A binding site made of loops poses a mixed chemical problem: nonpolar side chains need cover from water, while the backbone between them needs hydrogen-bond partners if it is buried too. The target here is a bacterial WbqC family protein, possibly one domain of it, and the binder is a 118-residue nanobody. All structures and outcomes below come from a structural model, so they are plausible predictions that no experiment has checked.

Target sequence: MKRIACHQPNFFPHLGFFRKLLMADVFVILDDVQFSRRSYTQRTLIKIQHTGKWLTVPVIKKGKYYQKIADVRIDNTRHWKKDHLMTFYYHYRAADYFDEIYPLLKDVYSEDFEFLMDFNMKGIRMIMSYLGIDKEFILSSELGIDKKGSEKILGIVKSLGGSVYVSGRGGSAYLVEEDFEREGIRIEFYPYPEPYPQLGFGFIKGLSIVDALFNIGMDTRRLIEP

Starting nanobody: QVKLEESGGGLVQAGGSLRLSCAASGRWDIIDQVGWFRQTPGKERELVAAIWLSTGRTHYADSVKGRFTISRDNAKSTVYLQMNSLKPEDTAVYYCAAANWVLGLTYWGPGTQVTVSS

Backbone model:
Amino acid sequence: MKRIACHQPNFFPHLGFFRKLLMADVFVILDDVQFSRRSYTQRTLIKIQHTGKWLTVPVIKKGKYYQKIADVRIDNTRHWKKDHLMTFYYHYRAADYFDEIYPLLKDVYSEDFEFLMDFNMKGIRMIMSYLGIDKEFILSSELGIDKKGSEKILGIVKSLGGSVYVSGRGGSAYLVEEDFEREGIRIEFYPYPEPYPQLGFGFIKGLSIVDALFNIGMDTRRLIEP
Amino acid sequence: QVKLEESGGGLVQAGGSLRLSCAASGRWDIIDQVGWFRQTPGKERELVAAIWLSTGRTHYADSVKGRFTISRDNAKSTVYLQMNSLKPEDTAVYYCAAANWVLGLTYWGPGTQVTVSS
Repeated sequence: MKRIACHQPNFFPHLGFFRKLLMADVFVILDDVQFSRRSYTQRTLIKIQHTGKWLTVPVIKKGKYYQKIADVRIDNTRHWKKDHLMTFYYHYRAADYFDEIYPLLKDVYSEDFEFLMDFNMKGIRMIMSYLGIDKEFILSSELGIDKKGSEKILGIVKSLGGSVYVSGRGGSAYLVEEDFEREGIRIEFYPYPEPYPQLGFGFIKGLSIVDALFNIGMDTRRLIEP
Repeated sequence: QVKLEESGGGLVQAGGSLRLSCAASGRWDIIDQVGWFRQTPGKERELVAAIWLSTGRTHYADSVKGRFTISRDNAKSTVYLQMNSLKPEDTAVYYCAAANWVLGLTYWGPGTQVTVSS
């Protein structure tokens, strides 16, 4: 049984990204799908006081609404790196693992990036390294699947000889499950991650994994284990 | 499904102590975290202290660190706030809040008045 997962190369993704990564035998980065402004590829949610707030990487607008994720350029005329690091410092300095995690974040921001995807992938690889995850990625652009949506996912799984597609619960909204069944491919949905302690009061779902790293450090690996 | 009642409020002289209790009835087993908030007239409620029921991990506002201690007794479905070295600025209505993280629900008690005289 060969498990395939796919995901956009998101900016400091939430826990579900890394759970898919661990569950899959082959993990595909969707670099050739359409970029959506204000998607999780451009921004991530962090906890500021008792609410979620978007942390956004500014991108260059082209006057067209369509471009592939791999082609998106960062707007480096903005002081976004300094603003992000200040935000992490002020709002997470009370977290138990701040001294362990903050230097790793500074290292991610220390390099200059022209393309959003390259910055995002450095963040993902830092998190993988910290959590002891050893996976190689395949880029969807390398597979030559000229399809969109559910058909693209199915094509990817078929091209890689997969028998199982690993999906988050949100996949039920766009995957055409009948098409997968017709091809003898099972869709496995993973459950929502269990809560973990966050700063302040309450629990906010869907935050960047960085929130978990600051609060519970390496124990974050337990949350993403299937 | 969870009902909270605060007790232990009242009038105390500056430098004195009070112990607040938050007793829960109903489904204690679904509560992940209990917190104490306080509110003075014309201001928003502010978080004072919180405790994670499973681990006992605590959180305190800077204004109360070293003076207030939050604790739990899971067997009695009760959380306590020990308030020492009280100051007139601690005067407020104190509210207990209980959070279920999975369902995203917060349950509130009716509040108890704490008045610290100078």

Numbering runs sequentially along each chain, without an antibody scheme. The starting design sits on the target loop from Pro195 to Phe203. The binder's Gln33, Phe37, Leu47, Ala97, Ala99 and Thr106 surround target Phe201, while its Trp52, His59 and Trp101 lie along the neighboring residues. Each step mutates the baseline, the best design so far.

Q33H, in CDR1, ranks far worse than the starting design. Gln33 hydrogen-bonds to the backbone of target Gly200 and Gly202 and packs against Phe201, whereas the histidine variant has no reliable pose. A rigid imidazole probably cannot present its polar atoms where the amide does.

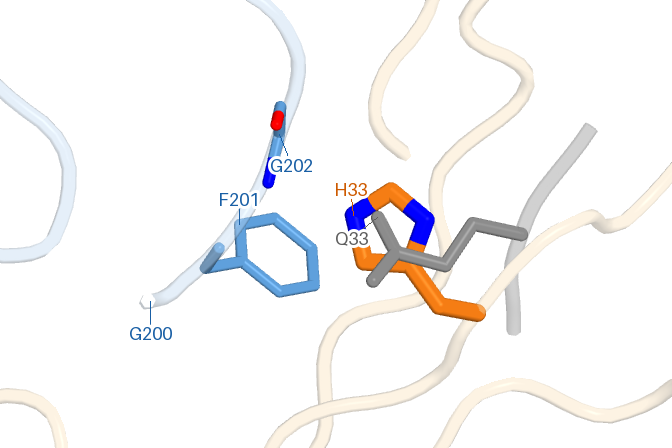
Q33H beside target Gly200, Phe201 and Gly202, with the old side chain in gray, the new one in orange and target residues in blue. Each close-up shows one of several predicted models, with close polar atoms joined by dashes; the text follows the consensus of the predictions, so the two can differ.

G35A in CDR1 with A98S in CDR3 comes out behind in the prediction. Both original residues only graze target Phe201, and the variant cannot be placed with confidence. Each mutation adds a little bulk, which may disturb the pocket around that ring, but their effects cannot be separated.

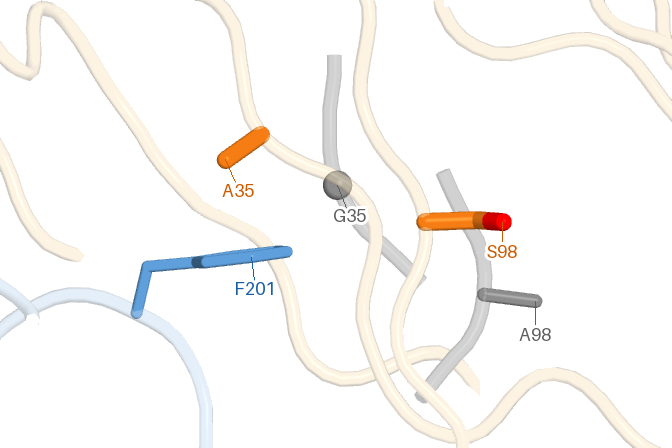
G35A and A98S near target Phe201.

R57L in CDR2 with T106A in CDR3 leaves predicted binding about level. Arg57 only brushes target Asp96, Pro197 and Asn215 at this stage, and leucine packs on Pro197, while Ala106 loses the threonine's contact with Phe201. Elsewhere, binder Ala50 picks up Phe201 and Trp52 reaches Tyr196 and Phe203, but Ala97 and Ala99 leave Phe201 and Trp101 leaves Pro197. Gains and losses seem to cancel, and the baseline stays.

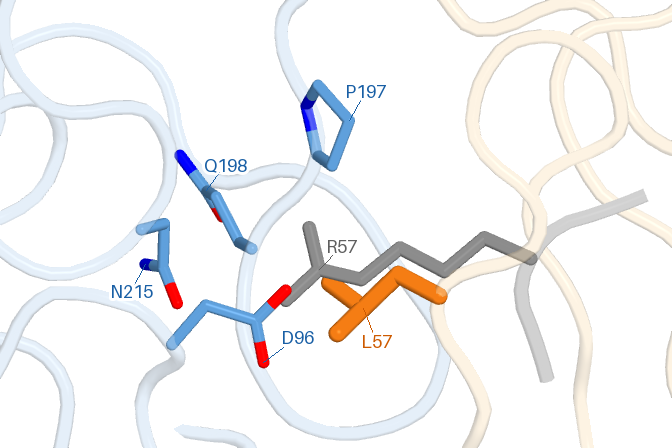
R57L with target Asp96, Pro197, Gln198 and Asn215.

With W52Y in CDR2 and W101F in CDR3, predicted binding is stronger. Trp52 packs on target Pro197 and Gln198; tyrosine keeps the proline contact and hydrogen-bonds to the Gln198 backbone. Phe101 gives up Pro197 but still covers Pro195, Gly202 and Phe203. Smaller rings appear sufficient here, and the new hydrogen bond may help, though neither mutation is tested alone. Both enter the baseline.

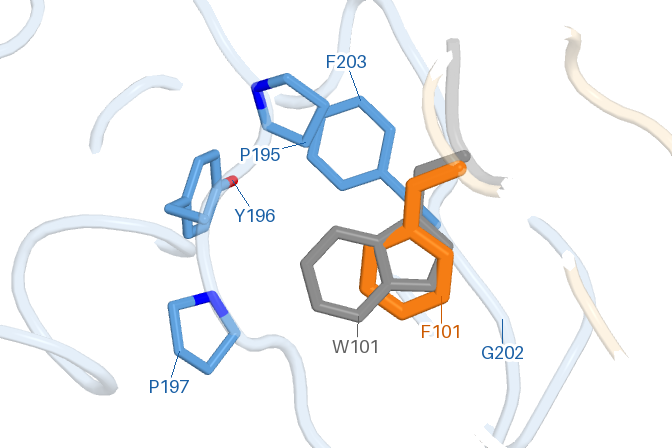
W101F against target Pro195, Tyr196, Pro197, Gly202 and Phe203.

Y52R with H59I, both in CDR2, ranks about the same as the baseline. Arg52 makes only glancing contact with target Pro197 and Gln198, losing the tyrosine's packing and hydrogen bond. Ile59 rests on Gly200 as histidine does, and binder Leu47 gains a backbone hydrogen bond to target Gln49. That gain may offset the loss, or Tyr52 may matter less than its contacts suggest. Neither mutation is kept.

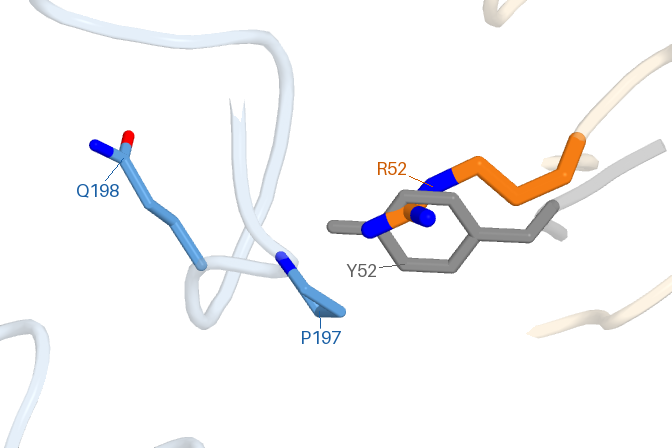
Y52R next to target Pro197 and Gln198.

The predicted effect of Q33N in CDR1 with V102R in CDR3 is positive. Asparagine, one methylene shorter than glutamine, preserves the hydrogen bonds to the target backbone at Gly200 and Gly202 and the packing on Phe201. Arg102 trades the valine's contact with Pro195 for a salt bridge to target Glu194, and binder Leu47 now also packs on Gln49 and His50. A snugger amide or the new charge pair could be responsible. The two mutations are carried forward together.

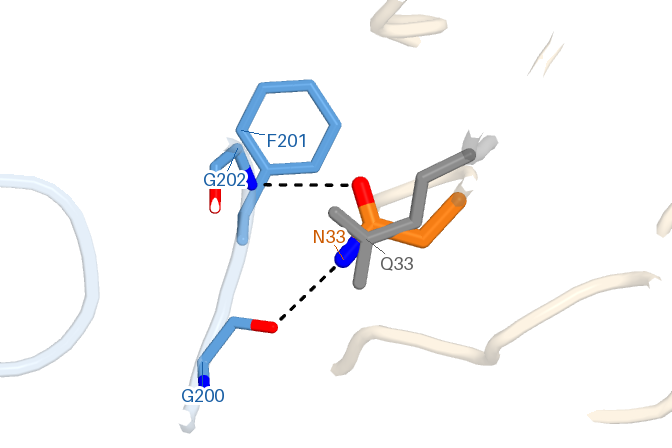
Q33N with target Gly200, Phe201 and Gly202.

V34D in CDR1 with R57G in CDR2 makes a much poorer predicted binder. In the current baseline, Arg57 hydrogen-bonds to the backbone of target Ala94 and forms a salt bridge with Asp96, and glycine can do neither. Position 34 stays at the fringe of Phe201 with either residue. However, it usually points into a nanobody's core, where a carboxylate would be costly, so both mutations are suspect.

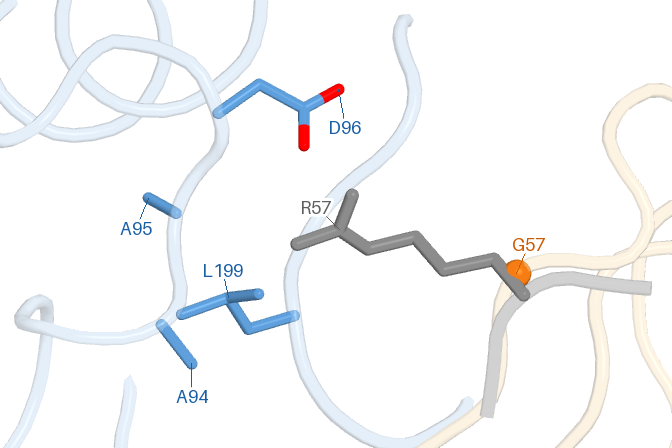
R57G near target Ala94, Ala95, Asp96 and Leu199.

S54D, alone in CDR2, comes out ahead in the prediction and joins the baseline. Neither serine nor aspartate has a lasting contact with the target, so the contacts do not explain the gain. An effect on the shape of CDR2 or on overall charge is conceivable.

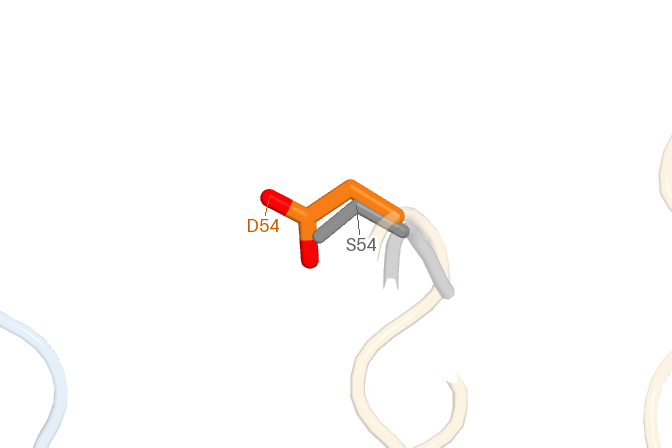
S54D, with no target residue close enough to be drawn.

For A98D in CDR3, predicted binding is weaker. Aspartate, like alanine, is only marginally in touch with target Phe201, and binder Leu47 loses its packing on target His50. The earlier variant with serine here also ranks worse, which is consistent with a preference for a small nonpolar residue, although only aspartate is tested alone.

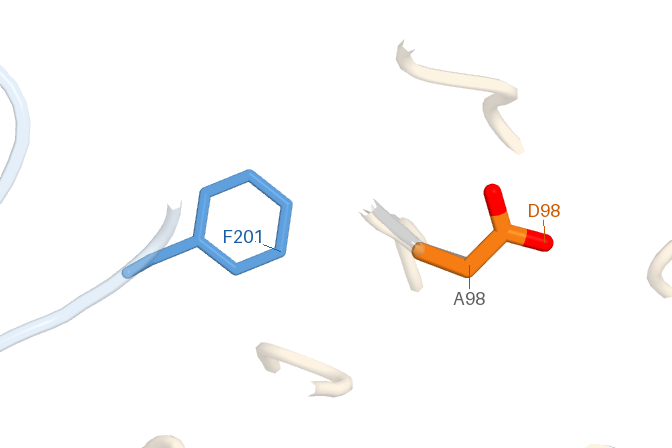
A98D near target Phe201.

N33L in CDR1 with R57A in CDR2 falls far behind in the prediction. Leucine still packs on target Gly200 and Phe201 but cannot hydrogen-bond through its side chain, and Ala57 loses the links to Ala94 and Asp96. The pose shifts: binder Leu47 comes off Gly200 and Phe201, and Tyr52 off Pro197. Phe101 gains Leu199 and Gly200, and Thr106 bonds to the Gly202 backbone, but these apparently do not compensate for the lost polar anchors.

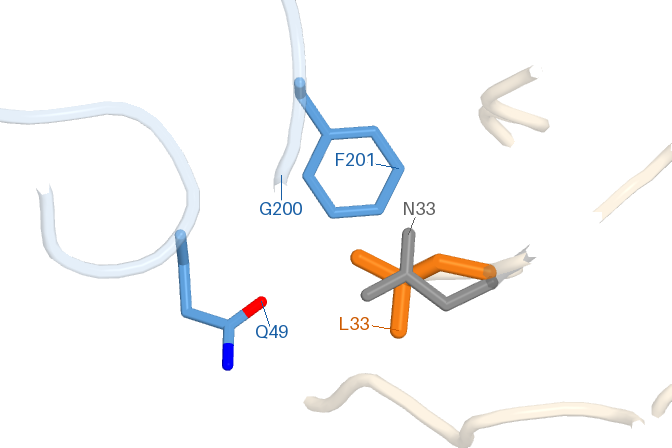
N33L with target Gln49, Gly200 and Phe201, the old binder laid onto the new pose.

R57G in CDR2 with R102N in CDR3 ranks worse. Glycine again gives up target Ala94 and Asp96. In this baseline Arg102 no longer shows its Glu194 salt bridge and merely skims Pro195, on which asparagine packs. That makes the loss of Arg57 the likelier cause, though it is not isolated. The drop is smaller than when R57G is paired with V34D, hinting that Asp34 carries its own cost.

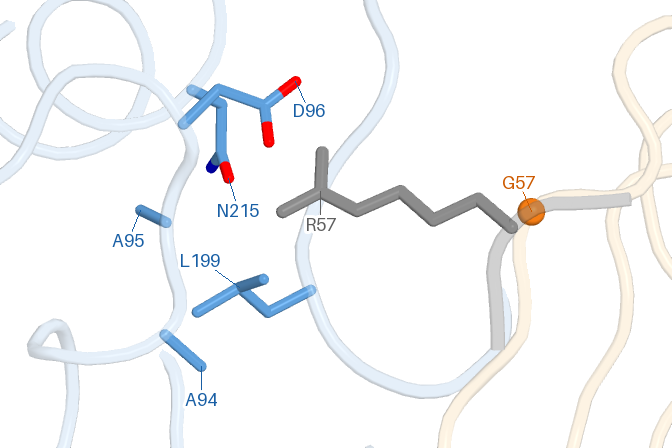
R57G with target Ala94, Ala95, Asp96, Leu199 and Asn215.

V34F in CDR1 with A97E in CDR3 has a strongly negative predicted effect. Ala97 packs on target Phe201, and Val34 lies at its edge. The variant takes a different pose, with Glu97 faintly touching target Ser129 and Gly132 and Phe34 making no stable contact. Glutamate probably intrudes size and charge into the pocket for Phe201, and phenylalanine may also crowd the binder's core.

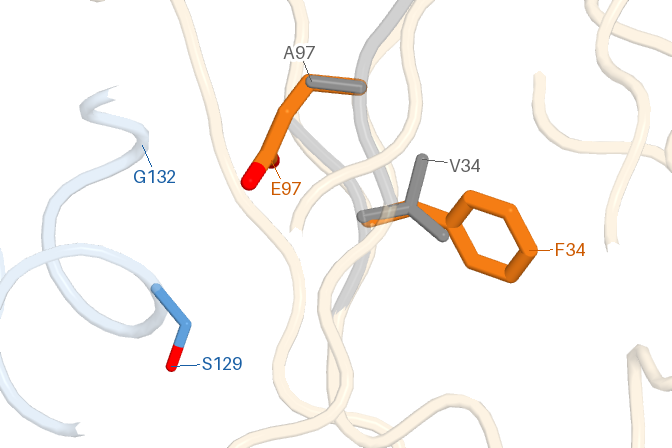
A97E and V34F with target Ser129 and Gly132, the old binder laid onto the new pose.

With N33K in CDR1, predicted binding is much weaker. The asparagine's hydrogen bonds to target Gly200 and Gly202 and its packing on Phe201 give way to a complex with no dependable pose. Lysine can donate hydrogen bonds but cannot accept them, and its long, charged side chain is likely a poor fit for this enclosed spot.

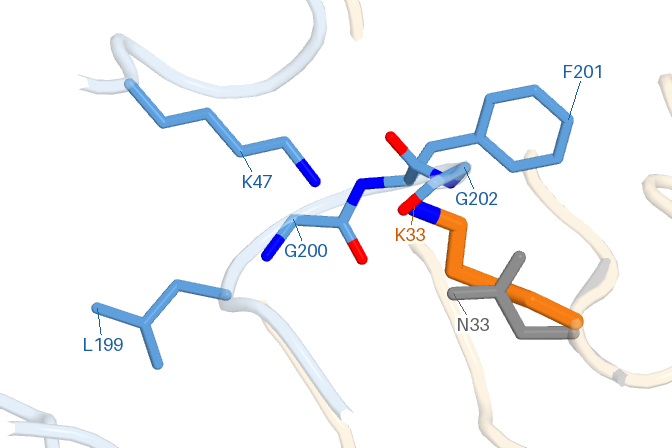
N33K with target Lys47, Leu199, Gly200, Phe201 and Gly202, the variant laid onto the earlier design's pose.

N33V in CDR1 with F101L in CDR3 ranks far worse. Valine removes the amide that holds the target backbone, leucine replaces the ring lying on target Pro195, Gly202 and Phe203, and no convincing pose emerges. The result fits the other variants lacking an amide at position 33, so it says little about Leu101 itself.

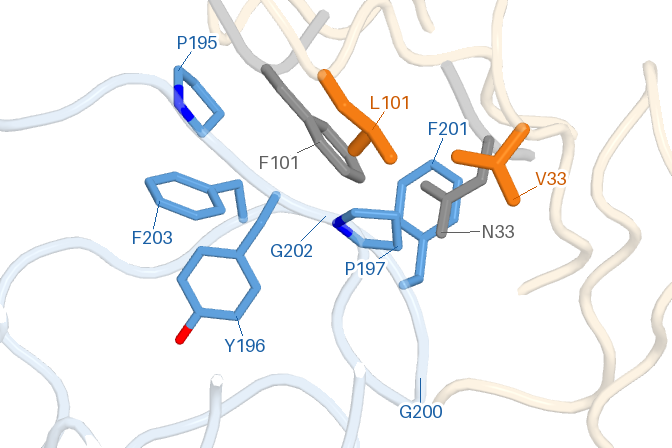
F101L and N33V along target Pro195, Tyr196, Pro197, Gly200, Phe201, Gly202 and Phe203.

The best design overall carries Q33N, W52Y, S54D, W101F and V102R. It is a far better predicted binder than the start, with a confidently modelled interface.

Final nanobody: QVKLEESGGGLVQAGGSLRLSCAASGRWDIIDNVGWFRQTPGKERELVAAIYLDTGRTHYADSVKGRFTISRDNAKSTVYLQMNSLKPEDTAVYYCAAANFRLGLTYWGPGTQVTVSS

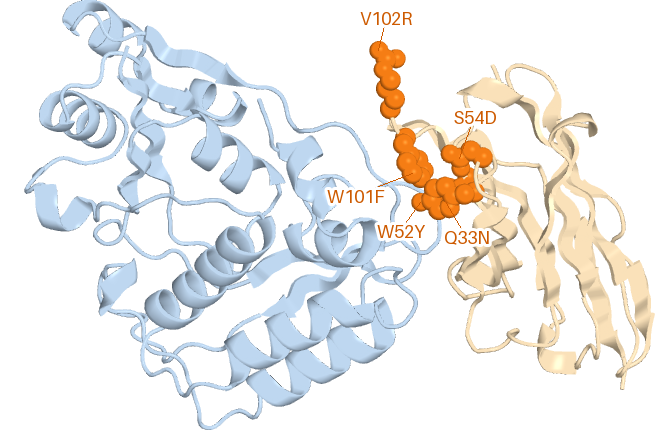
The whole final complex, with the target in pale blue, the binder in pale orange and the side chains that differ from the start as orange spheres.

Against this target, the predictions favor a pocket for Phe201, lined by the binder's Phe37, Leu47, Ala50, Ala97, Ala99 and Thr106. At its rim, binder position 33 needs an amide, asparagine or glutamine, to meet the backbone of target Gly200 and Gly202. Every variant with histidine, leucine, lysine or valine there ranks far worse.

Around the pocket, the favored design puts an aromatic ring at 101 over target Pro195, Gly202 and Phe203, tyrosine at 52 against Pro197 and Gln198, and arginine at 57 to reach Ala94 and Asp96. Positions 52 and 59 show some tolerance, Asp54 helps for reasons unseen, and the Arg102 salt bridge is too fleeting to rely on. The predictions argue against trimming Arg57 once it engages the target, and against adding charge or bulk near Phe201 at binder positions 34, 35, 97 and 98, though much of that evidence comes from paired mutations.